# Mutating a nanobody against an Rrf2 family regulator

The target was an Rrf2 family transcriptional regulator from unclassified Elusimicrobiota, possibly just one domain of it, and the binder was a 120-residue nanobody.

Target sequence: MQSILRISDAAAIALHTADYLAGEKKPLSSAMEIAKALDVSYNHLSKVLQTLTRAGLVLPSRGPKGGFALSPAGRKASVRAFISAVDGPPAMKACLLSHKVCKHRDCMFGNFLAETNKRFEAVLNGKISEFSKRK

Starting nanobody: EVQLVESGGGVVQPGGSLRLSCAASGFSIEKYGMSWVRQAPGKGPEWVSSIIWAGVEIYYADSVKGRFTISRDNSKNTLYLQMNSLRPEDTALYYCAREVWDLLEGGPKSSQGTLVTVSS

Folding the sequences together gives this model.
């Protein structure tokens, strides 16, 4: 089933990883611990962690007790930052069809797309750390 | 080989300004998140600011927000920190970093940093 919101599995994993790391009290979490906690494939999570590390949102720690933590920037980062690091900027459409082909004066959906986009912008501007504090 | 060379530090009076530079070689700074970290005498390292890969967002520590501005020039492969309204508590050795974990945990430093001294 096609979602109204185009958020990839990788972006969903990125957001849940950020939430997990923001809520975790120990200083580091291994990729295996995160994958188990999120019930996702280790290989998929590892690729997401590499992308978030390159973006500067997550810090890897080297050594036998290595793992991952949110960077100081990642702890302040918005939902938008995590999605954009993985998928590029989120796309929001004013019309489900192209504006160029729709000839109706009033949209069949009324204000639904505009209202949904406004709510999505509010979510995108939200900080992961504020959400994680609700635990 | 990856190298980061900081410059632009010096002695300045309170309320003054300085602009730090971080020349990068061995990688393209536009493809990575980049950060500034500082270490005051007798204190642990402190994160100052980051610019996220692809320029999506820029972040500051609360202690410097509104006074410092991070930026970069991709054509010169150089990261900058514009420091305005400097205070004595900004006195520190400043480092730029691609991977800040070792700096924040007191690990080996890959560069000498640049010293900023704010005193009257």
């Amino acid at each position: 089933m096609q979602s109204i919101l185009r958020i990839s599995d990788a972006a969903a994993i990125a957001l849940h990883t950020a939430d997990y790391l923001a809520g975790e009290k120990k200083p580091l979490s291994s990729a295996m611990e995160i994958a188990k906690a999120l019930d996702v494939s280790y290989n998929h999570l590892s690729k997401v962690l590499q992308t978030l590390t390159r973006a500067g949102l997550v810090l890897p720690s080297r050594g036998p007790k290595g793992g991952f933590a949110l960077s100081p920037a990642g702890r302040k980062a918005s939902v938008r930052a995590f999605i954009s690091a993985v998928d590029g900027p989120p796309a929001m459409k004013a019309c489900l069809l192209s504006h160029k082909v729709c000839k109706h004066r009033d949209c069949m959906f009324g204000n639904f797309l505009a209202e949904t986009n406004k709510r999505f912008e509010a979510v995108l501007n939200g900080k992961i750390s504020e959400f994680s504090k609700r635990k | 080989e990856v190298q980061l060379v900081e410059s632009g530090g010096g002695v300045v009076q309170p309320g003054g300004s300085l602009r730090l530079s971080c020349a990068a070689s061995g990688f393209s700074i536009e493809k990575y998140g980049m950060s500034w970290v500082r270490q005051a005498p007798g204190k642990g390292p402190e994160w100052v600011s980051s610019i996220i890969w692809a320029g999506v967002e820029i972040y500051y520590a609360d202690s410097v927000k509104g006074r410092f501005t991070i930026s970069r020039d991709n054509s010169k492969n150089t990261l900058y920190l514009q420091m305005n309204s400097l205070r004595p508590e900004d006195t520190a050795l400043y480092y730029c970093a691609r991977e800040v974990w070792d700096l924040l945990e007191g690990g080996p430093k890959s560069s000498q940093g640049t010293l900023v001294t704010v005193s009257s």

The site centered on two stretches of the target: Thr53 to Pro60, running from a helix through a loop into a strand, and the mostly helical Pro72 to Ala85. Numbering is sequential along each chain, with no antibody scheme. All structures and binding outcomes here were computed rather than measured.

## Variant 1

With binder Gly33 to Ile, Trp53 to Tyr and Val100 to Trp, the nanobody was expected to bind more weakly than the start. Gly33 and Trp53 had formed backbone-to-backbone hydrogen bonds with target Arg54 and Ala55, respectively, while Val100 had rested on target Leu59. The variant could not be placed reliably, but a branched side chain at 33 may have obstructed that close backbone approach.

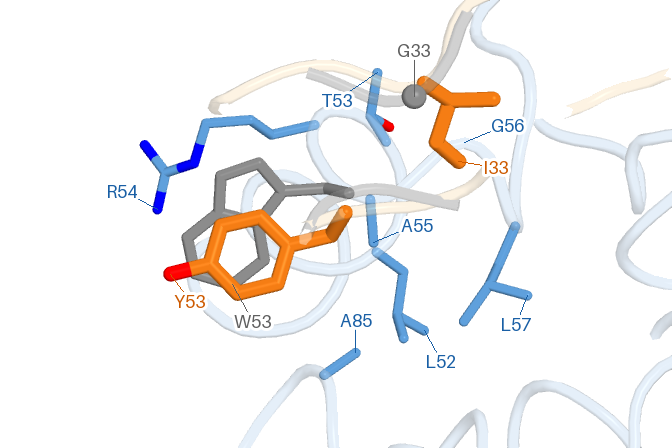
Trp53 to Tyr and Gly33 to Ile overlaid on the earlier pose near target Arg54 and Ala55, with old side chains gray, new ones orange and target residues blue. Dashes in these pictures mark polar contacts in a single prediction; the text follows the consensus of the predictions, so the two can differ.

## Variant 2

In this binder, Ile52 to His, Trp101 to Ile and Asp102 to Glu reduced predicted binding. Ile52 had covered target Ala55, Gly56 and Leu57, Trp101 had lain against target Leu28, Leu59 and Ser61, and Asp102 had paired with target Arg62. No dependable pose emerged, though polar histidine plausibly suited the first, nonpolar patch poorly.

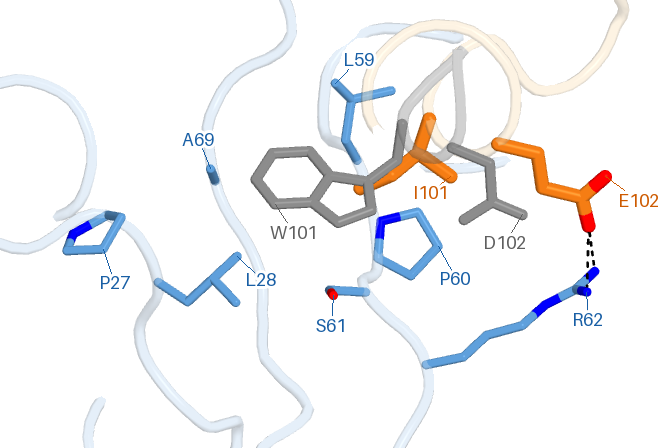
Trp101 to Ile and Asp102 to Glu, with target Leu28, Leu59, Ser61 and Arg62.

## Variant 3

Calculations indicated that Ser50 to Tyr, Val56 to Asn and Asp102 to Lys disfavored complex formation. Ser50 had grazed target Ala73, and Val56 had contacted target Ser84. The new arrangement was uncertain: tyrosine may have crowded the interface, or lysine may have repelled target Arg62, the aspartate's former partner.

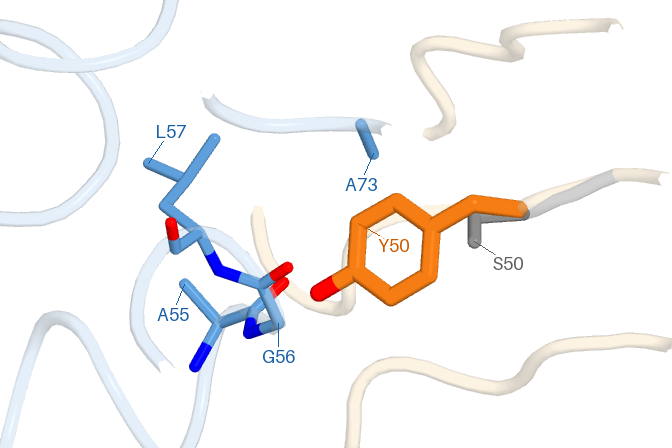
Ser50 to Tyr overlaid on the earlier pose near target Leu57 and Ala73.

## Variant 4

After Lys31 to Asp, Trp53 to Ala and Gly55 to Ser, the interface was predicted to be far more stable. Lys31 had only brushed target Arg54, a like charge, whereas Asp31 formed a salt bridge and a backbone hydrogen bond with it. Binder Ala53 kept both the backbone bond and the packing with target Ala55, suggesting that the bulky indole was unnecessary. Binder position 55 had no lasting contact either way. All three mutations were carried forward as the running best.

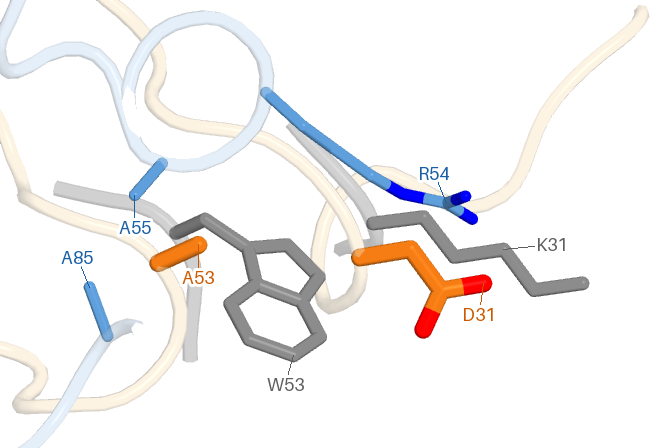
Trp53 to Ala and Lys31 to Asp, with target Arg54, Ala55 and Ala85.

## Variant 5

The predicted outcome for Ser28 to Thr, Ile29 to Phe and Gly107 to Lys was a loss against the running best. None of these positions engaged the target steadily before or after, but binder Asp31 lost its backbone hydrogen bond to target Arg54. The changes at 28 and 29 may have shifted the loop carrying it.

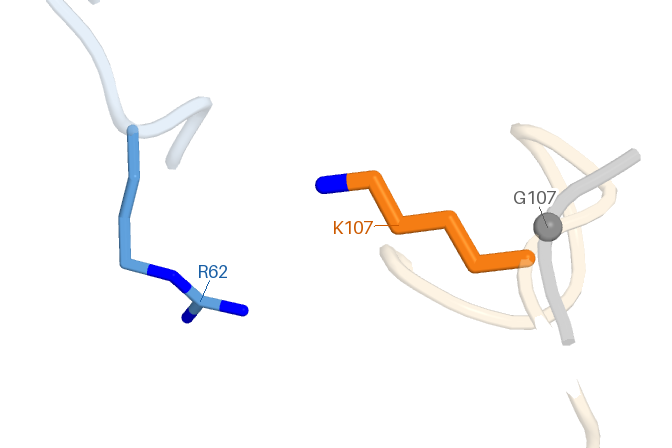
Gly107 to Lys, with target Arg62.

## Variant 6

Applied to the running best, Ile29 to Phe, Val100 to Pro and Leu103 to Pro strongly disfavored modelled binding. Of the three original residues, only Val100 had a steady contact, with target Leu59. With no trustworthy pose for the variant, the contacts could not explain so large a drop.

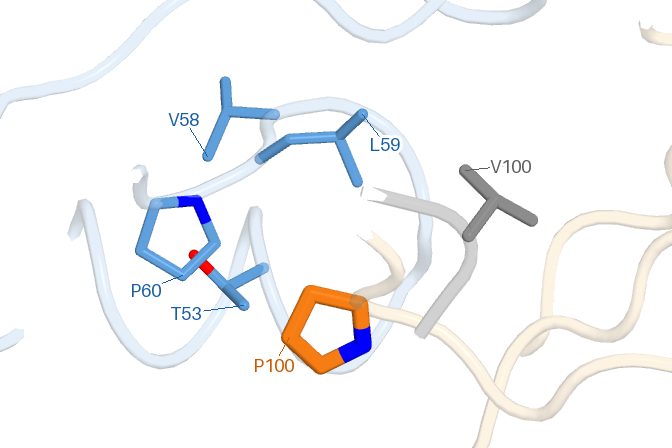
Val100 to Pro overlaid on the earlier pose near target Thr53, Leu59 and Pro60.

## Variant 7

The variant with Ala54 to Gly, Val56 to Gly and Gly107 to Lys was expected to bind more tightly than the running best. None of these positions had a steady contact just beforehand, and afterward only Gly54 skimmed target Ser84. Binder Ser55, however, settled against target Ala81, perhaps because the flanking glycines freed its loop.

The gain came despite binder Val100 loosening from target Leu59, and binder Trp101 losing its contact with target Leu28 and hydrogen bond to target Ser61. This became the running best.

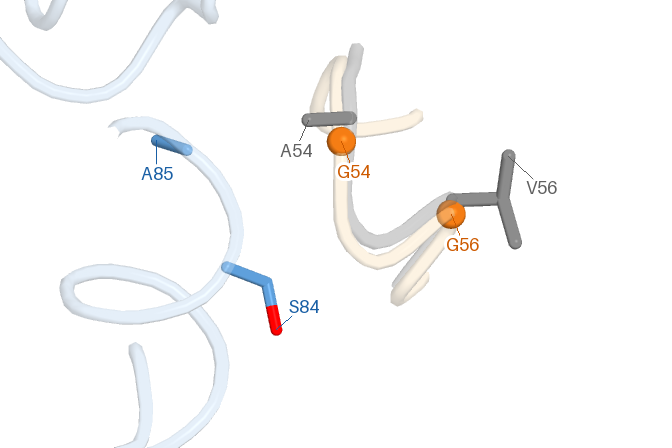
Ala54 to Gly and Val56 to Gly, with target Ser84 and Ala85.

## Variant 8

Together, Val100 to Pro, Trp101 to Tyr and Leu104 to Glu left predicted binding about the same. Pro100 gained packing against target Thr53 and Pro60, and binder Ile52 and Glu99 closed onto target Gly56. Meanwhile, Tyr101 hardly reached target Leu59, Glu104 lost the leucine's contact with target Pro72, and binder Ser55 left target Ala81. Gains and losses apparently cancelled, and the mutations were not kept.

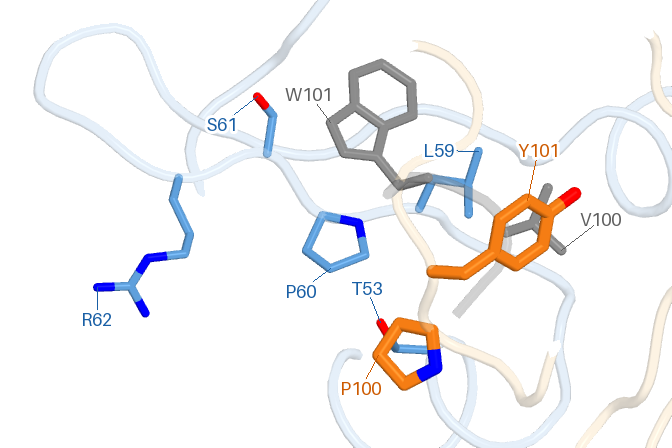
Trp101 to Tyr and Val100 to Pro, with target Thr53, Leu59 and Pro60.

## Variant 9

By calculation, Val100 to Pro, Leu103 to Pro and Pro108 to Gly favored complex formation. Pro100 again met target Thr53 and Pro60, and binder Ile52 and Glu99 again reached target Gly56. Pro103 added a contact with target Leu59 that the leucine had lacked, while position 108 remained unengaged. All three mutations joined the running best.

Proline offers a compact nonpolar ring and restricts the backbone, which may have suited this strand. Both prolines had also appeared in variant 6, so their value probably depended on the surrounding sequence, including the absence of Phe29.

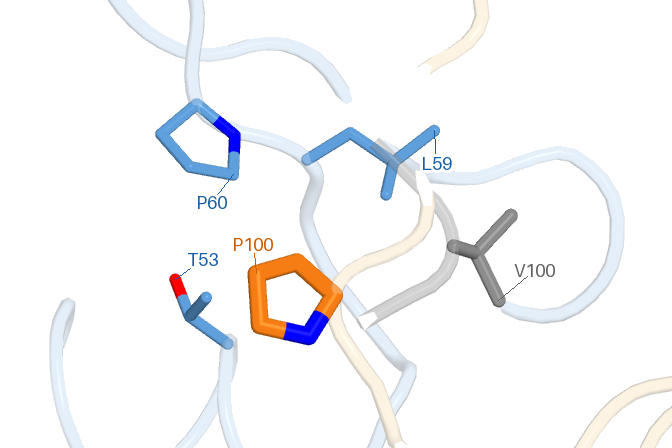
Val100 to Pro near target Thr53, Leu59 and Pro60, with the old binder overlaid on the new pose.

## Variant 10

With Gly33 to Ile, Glu99 to Gln and Pro100 to Val, the modelled interface was far less stable. The original residues had supplied the backbone bond to target Arg54 and packing against target Gly56, Thr53 and Pro60. As in variant 1, a design with Ile33 had no reliable pose, consistent with a need for glycine there, though the mutation was never isolated.

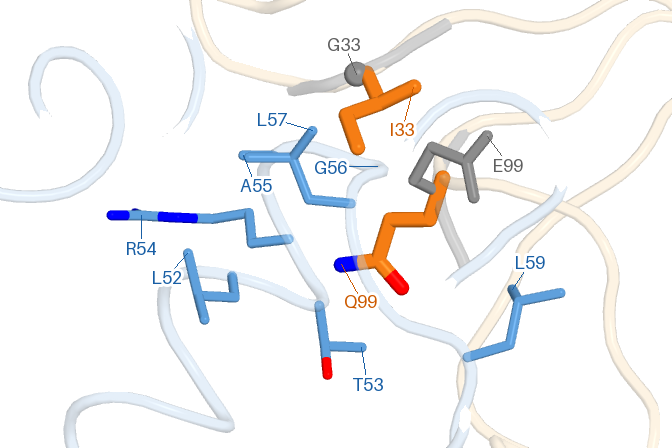
Gly33 to Ile and Glu99 to Gln overlaid on the earlier pose near target Arg54 and Gly56.

## Variant 11

For Ala53 to Tyr, Ser55 to Phe and Glu57 to Gly, the computed outcome was a large loss. Tyr53 preserved the contacts with target Ala55, and Phe55 exchanged target Ala81 for target Pro89. Gly57 gave up the glutamate's hydrogen bond to target Ser78 and salt bridge with target Arg80, a likely source of the damage.

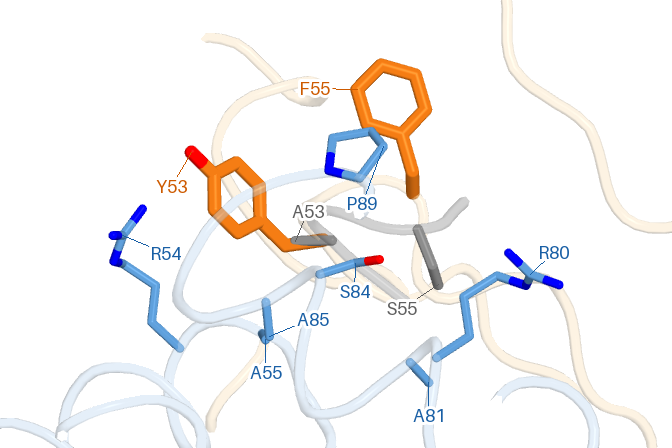
Ala53 to Tyr and Ser55 to Phe, with target Ala55, Ala81 and Pro89.

## Variant 12

On the running best, Ile52 to Thr, Gly54 to Ala and Ser55 to Ala sharply disfavored predicted binding. No convincing pose was found. Smaller, more polar threonine may have covered target Ala55, Gly56 and Leu57 poorly, and the alanines may have altered the loop beside target Ala81 and Ser84.

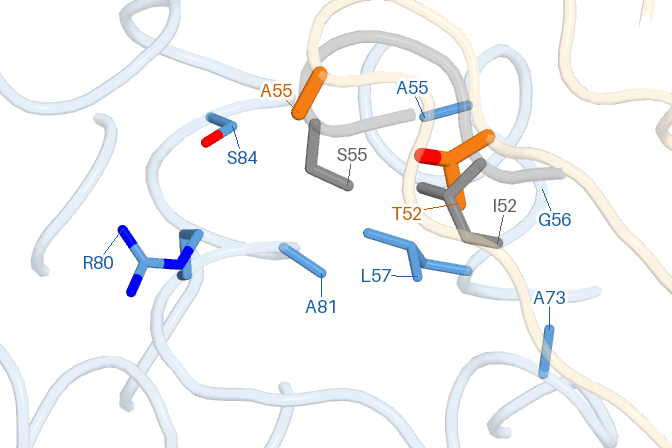
Ile52 to Thr and Ser55 to Ala, with target Ala55, Gly56, Leu57 and Ala81.

## Variant 13

A nanobody with Asp31 to Lys, Ser55 to Gly and Tyr59 to Pro was expected to bind about as tightly as the running best. By now Asp31 only grazed target Arg54, as did its replacement, so there was no salt bridge to lose. Gly55 lost the packing with target Ala81. Pro59 held onto target Ala73 and Lys76 but lost target Ala77 and the hydrogen bond to the backbone of target Ser78.

Binder Glu57 may have compensated by picking up both that backbone bond and target Ala81, while binder Ile52 traded target Gly56 for Ala73. The mutations were not kept.

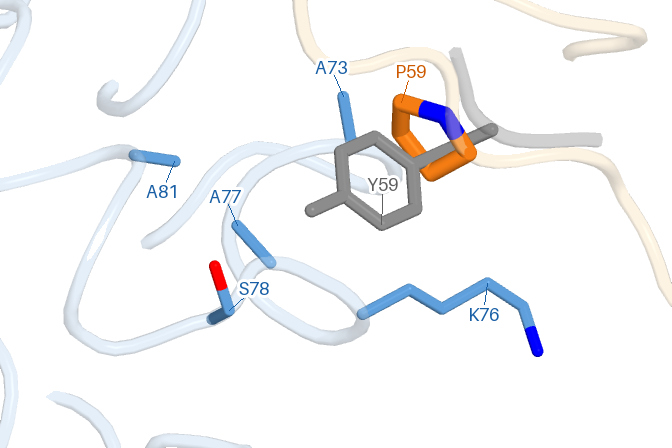
Tyr59 to Pro, with target Ala73, Lys76, Ala77 and Ser78.

## Variant 14

In this binder, Asp31 to Thr, Tyr32 to Lys and Glu57 to Tyr greatly reduced computed binding. Tyr32 had leaned on target Arg54, where lysine would bring a like charge, and tyrosine at 57 could not replace the salt bridge with target Arg80. Both explanations were tentative, since the variant's position was unresolved.

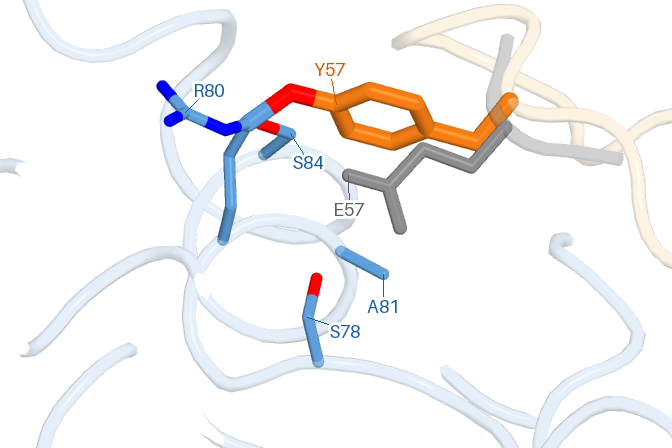
Glu57 to Tyr, with target Ser78 and Arg80.

## Variant 15

Calculations suggested that Ile52 to Leu, Ala53 to Thr and Glu57 to Thr strongly disfavored the complex. Leu52 retained target Gly56 and Leu57 but lost target Ala55, while binder Thr53 kept the alanine's contacts. Thr57, short and uncharged, engaged neither target Ser78 nor Arg80. Poorer packing and lost polar bonds could both have contributed.

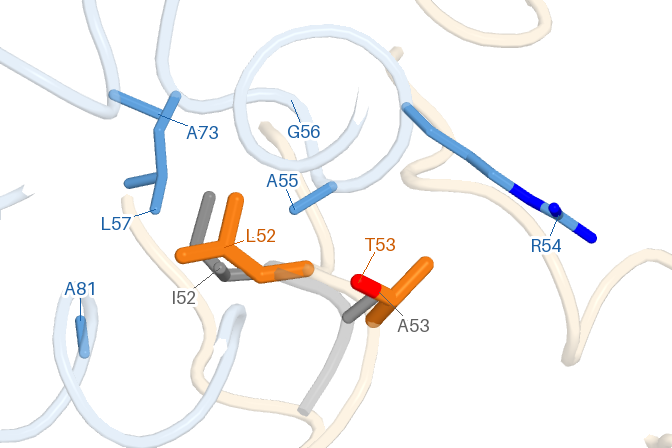
Ile52 to Leu and Ala53 to Thr, with target Ala55, Gly56 and Leu57.

## Variant 16

After Glu57 to Asp, Tyr59 to Trp and Pro103 to Tyr, the predicted interface was much less stable. No pose was dependable. Aspartate kept the charge but may have fallen short of target Ser78 and Arg80. The larger rings may also have fitted poorly, Trp59 around target Ala73 and Lys76, and Tyr103 against target Leu59.

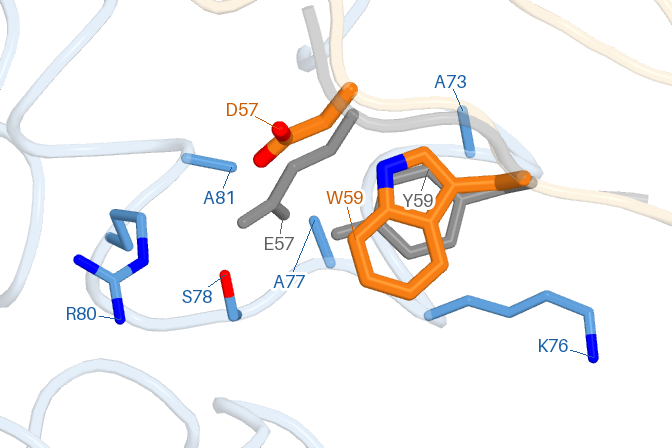
Tyr59 to Trp and Glu57 to Asp, with target Ala73, Lys76, Ser78 and Arg80.

## Variant 17

The modelled result of Gly33 to Asn, Ile52 to Thr and Pro100 to Met was a heavy loss against the running best. All three original residues had contacted the target between Thr53 and Pro60. The variant had no credible placement, so crowding at 33, weaker packing at 52 and a looser loop at 100 all remained possible.

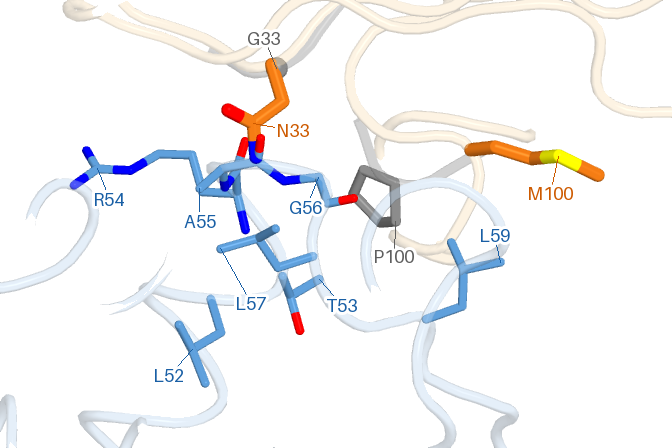
Pro100 to Met and Gly33 to Asn overlaid on the earlier pose near target Thr53, Arg54 and Leu59.

## The overall best and what the target wants

Variant 9 was the overall best, with a confidently modelled interface and far better predicted binding than the start. It combined Lys31 to Asp, Trp53 to Ala, Ala54 to Gly, Gly55 to Ser, Val56 to Gly, Val100 to Pro, Leu103 to Pro, Gly107 to Lys and Pro108 to Gly.

Final nanobody: EVQLVESGGGVVQPGGSLRLSCAASGFSIEDYGMSWVRQAPGKGPEWVSSIIAGSGEIYYADSVKGRFTISRDNSKNTLYLQMNSLRPEDTALYYCAREPWDPLEGKGKSSQGTLVTVSS

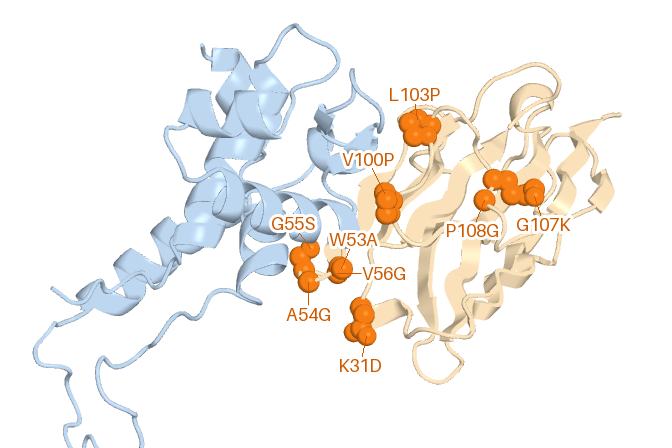
The final complex, with the target pale blue, the binder pale orange and side chains that differ from the start as orange spheres.

Mutations always came in threes, so single-position preferences are inferences. The predictions favored close backbone pairing with target Arg54 and Ala55 through binder Gly33 and Ala53, flanked by aromatic Tyr32 and hydrophobic Ile52. They also favored small residues across binder positions 53 to 56, followed by a long acidic side chain, Glu57, reaching target Ser78 and Arg80.

Around target Ala73 and Lys76, binder Trp47 and Tyr59 supplied packing and Asp62 a salt bridge, although proline was tolerated at 59 in one combination. Around the target strand at Leu59 and Pro60, the predictions favored the nonpolar rings of binder Pro100, Trp101 and Pro103.

The changes to avoid, according to the predictions, were adding a side chain at binder Gly33, replacing Ile52, and shortening or neutralizing Glu57. Every variant that altered one of these fared worse, as did both that carried Phe29.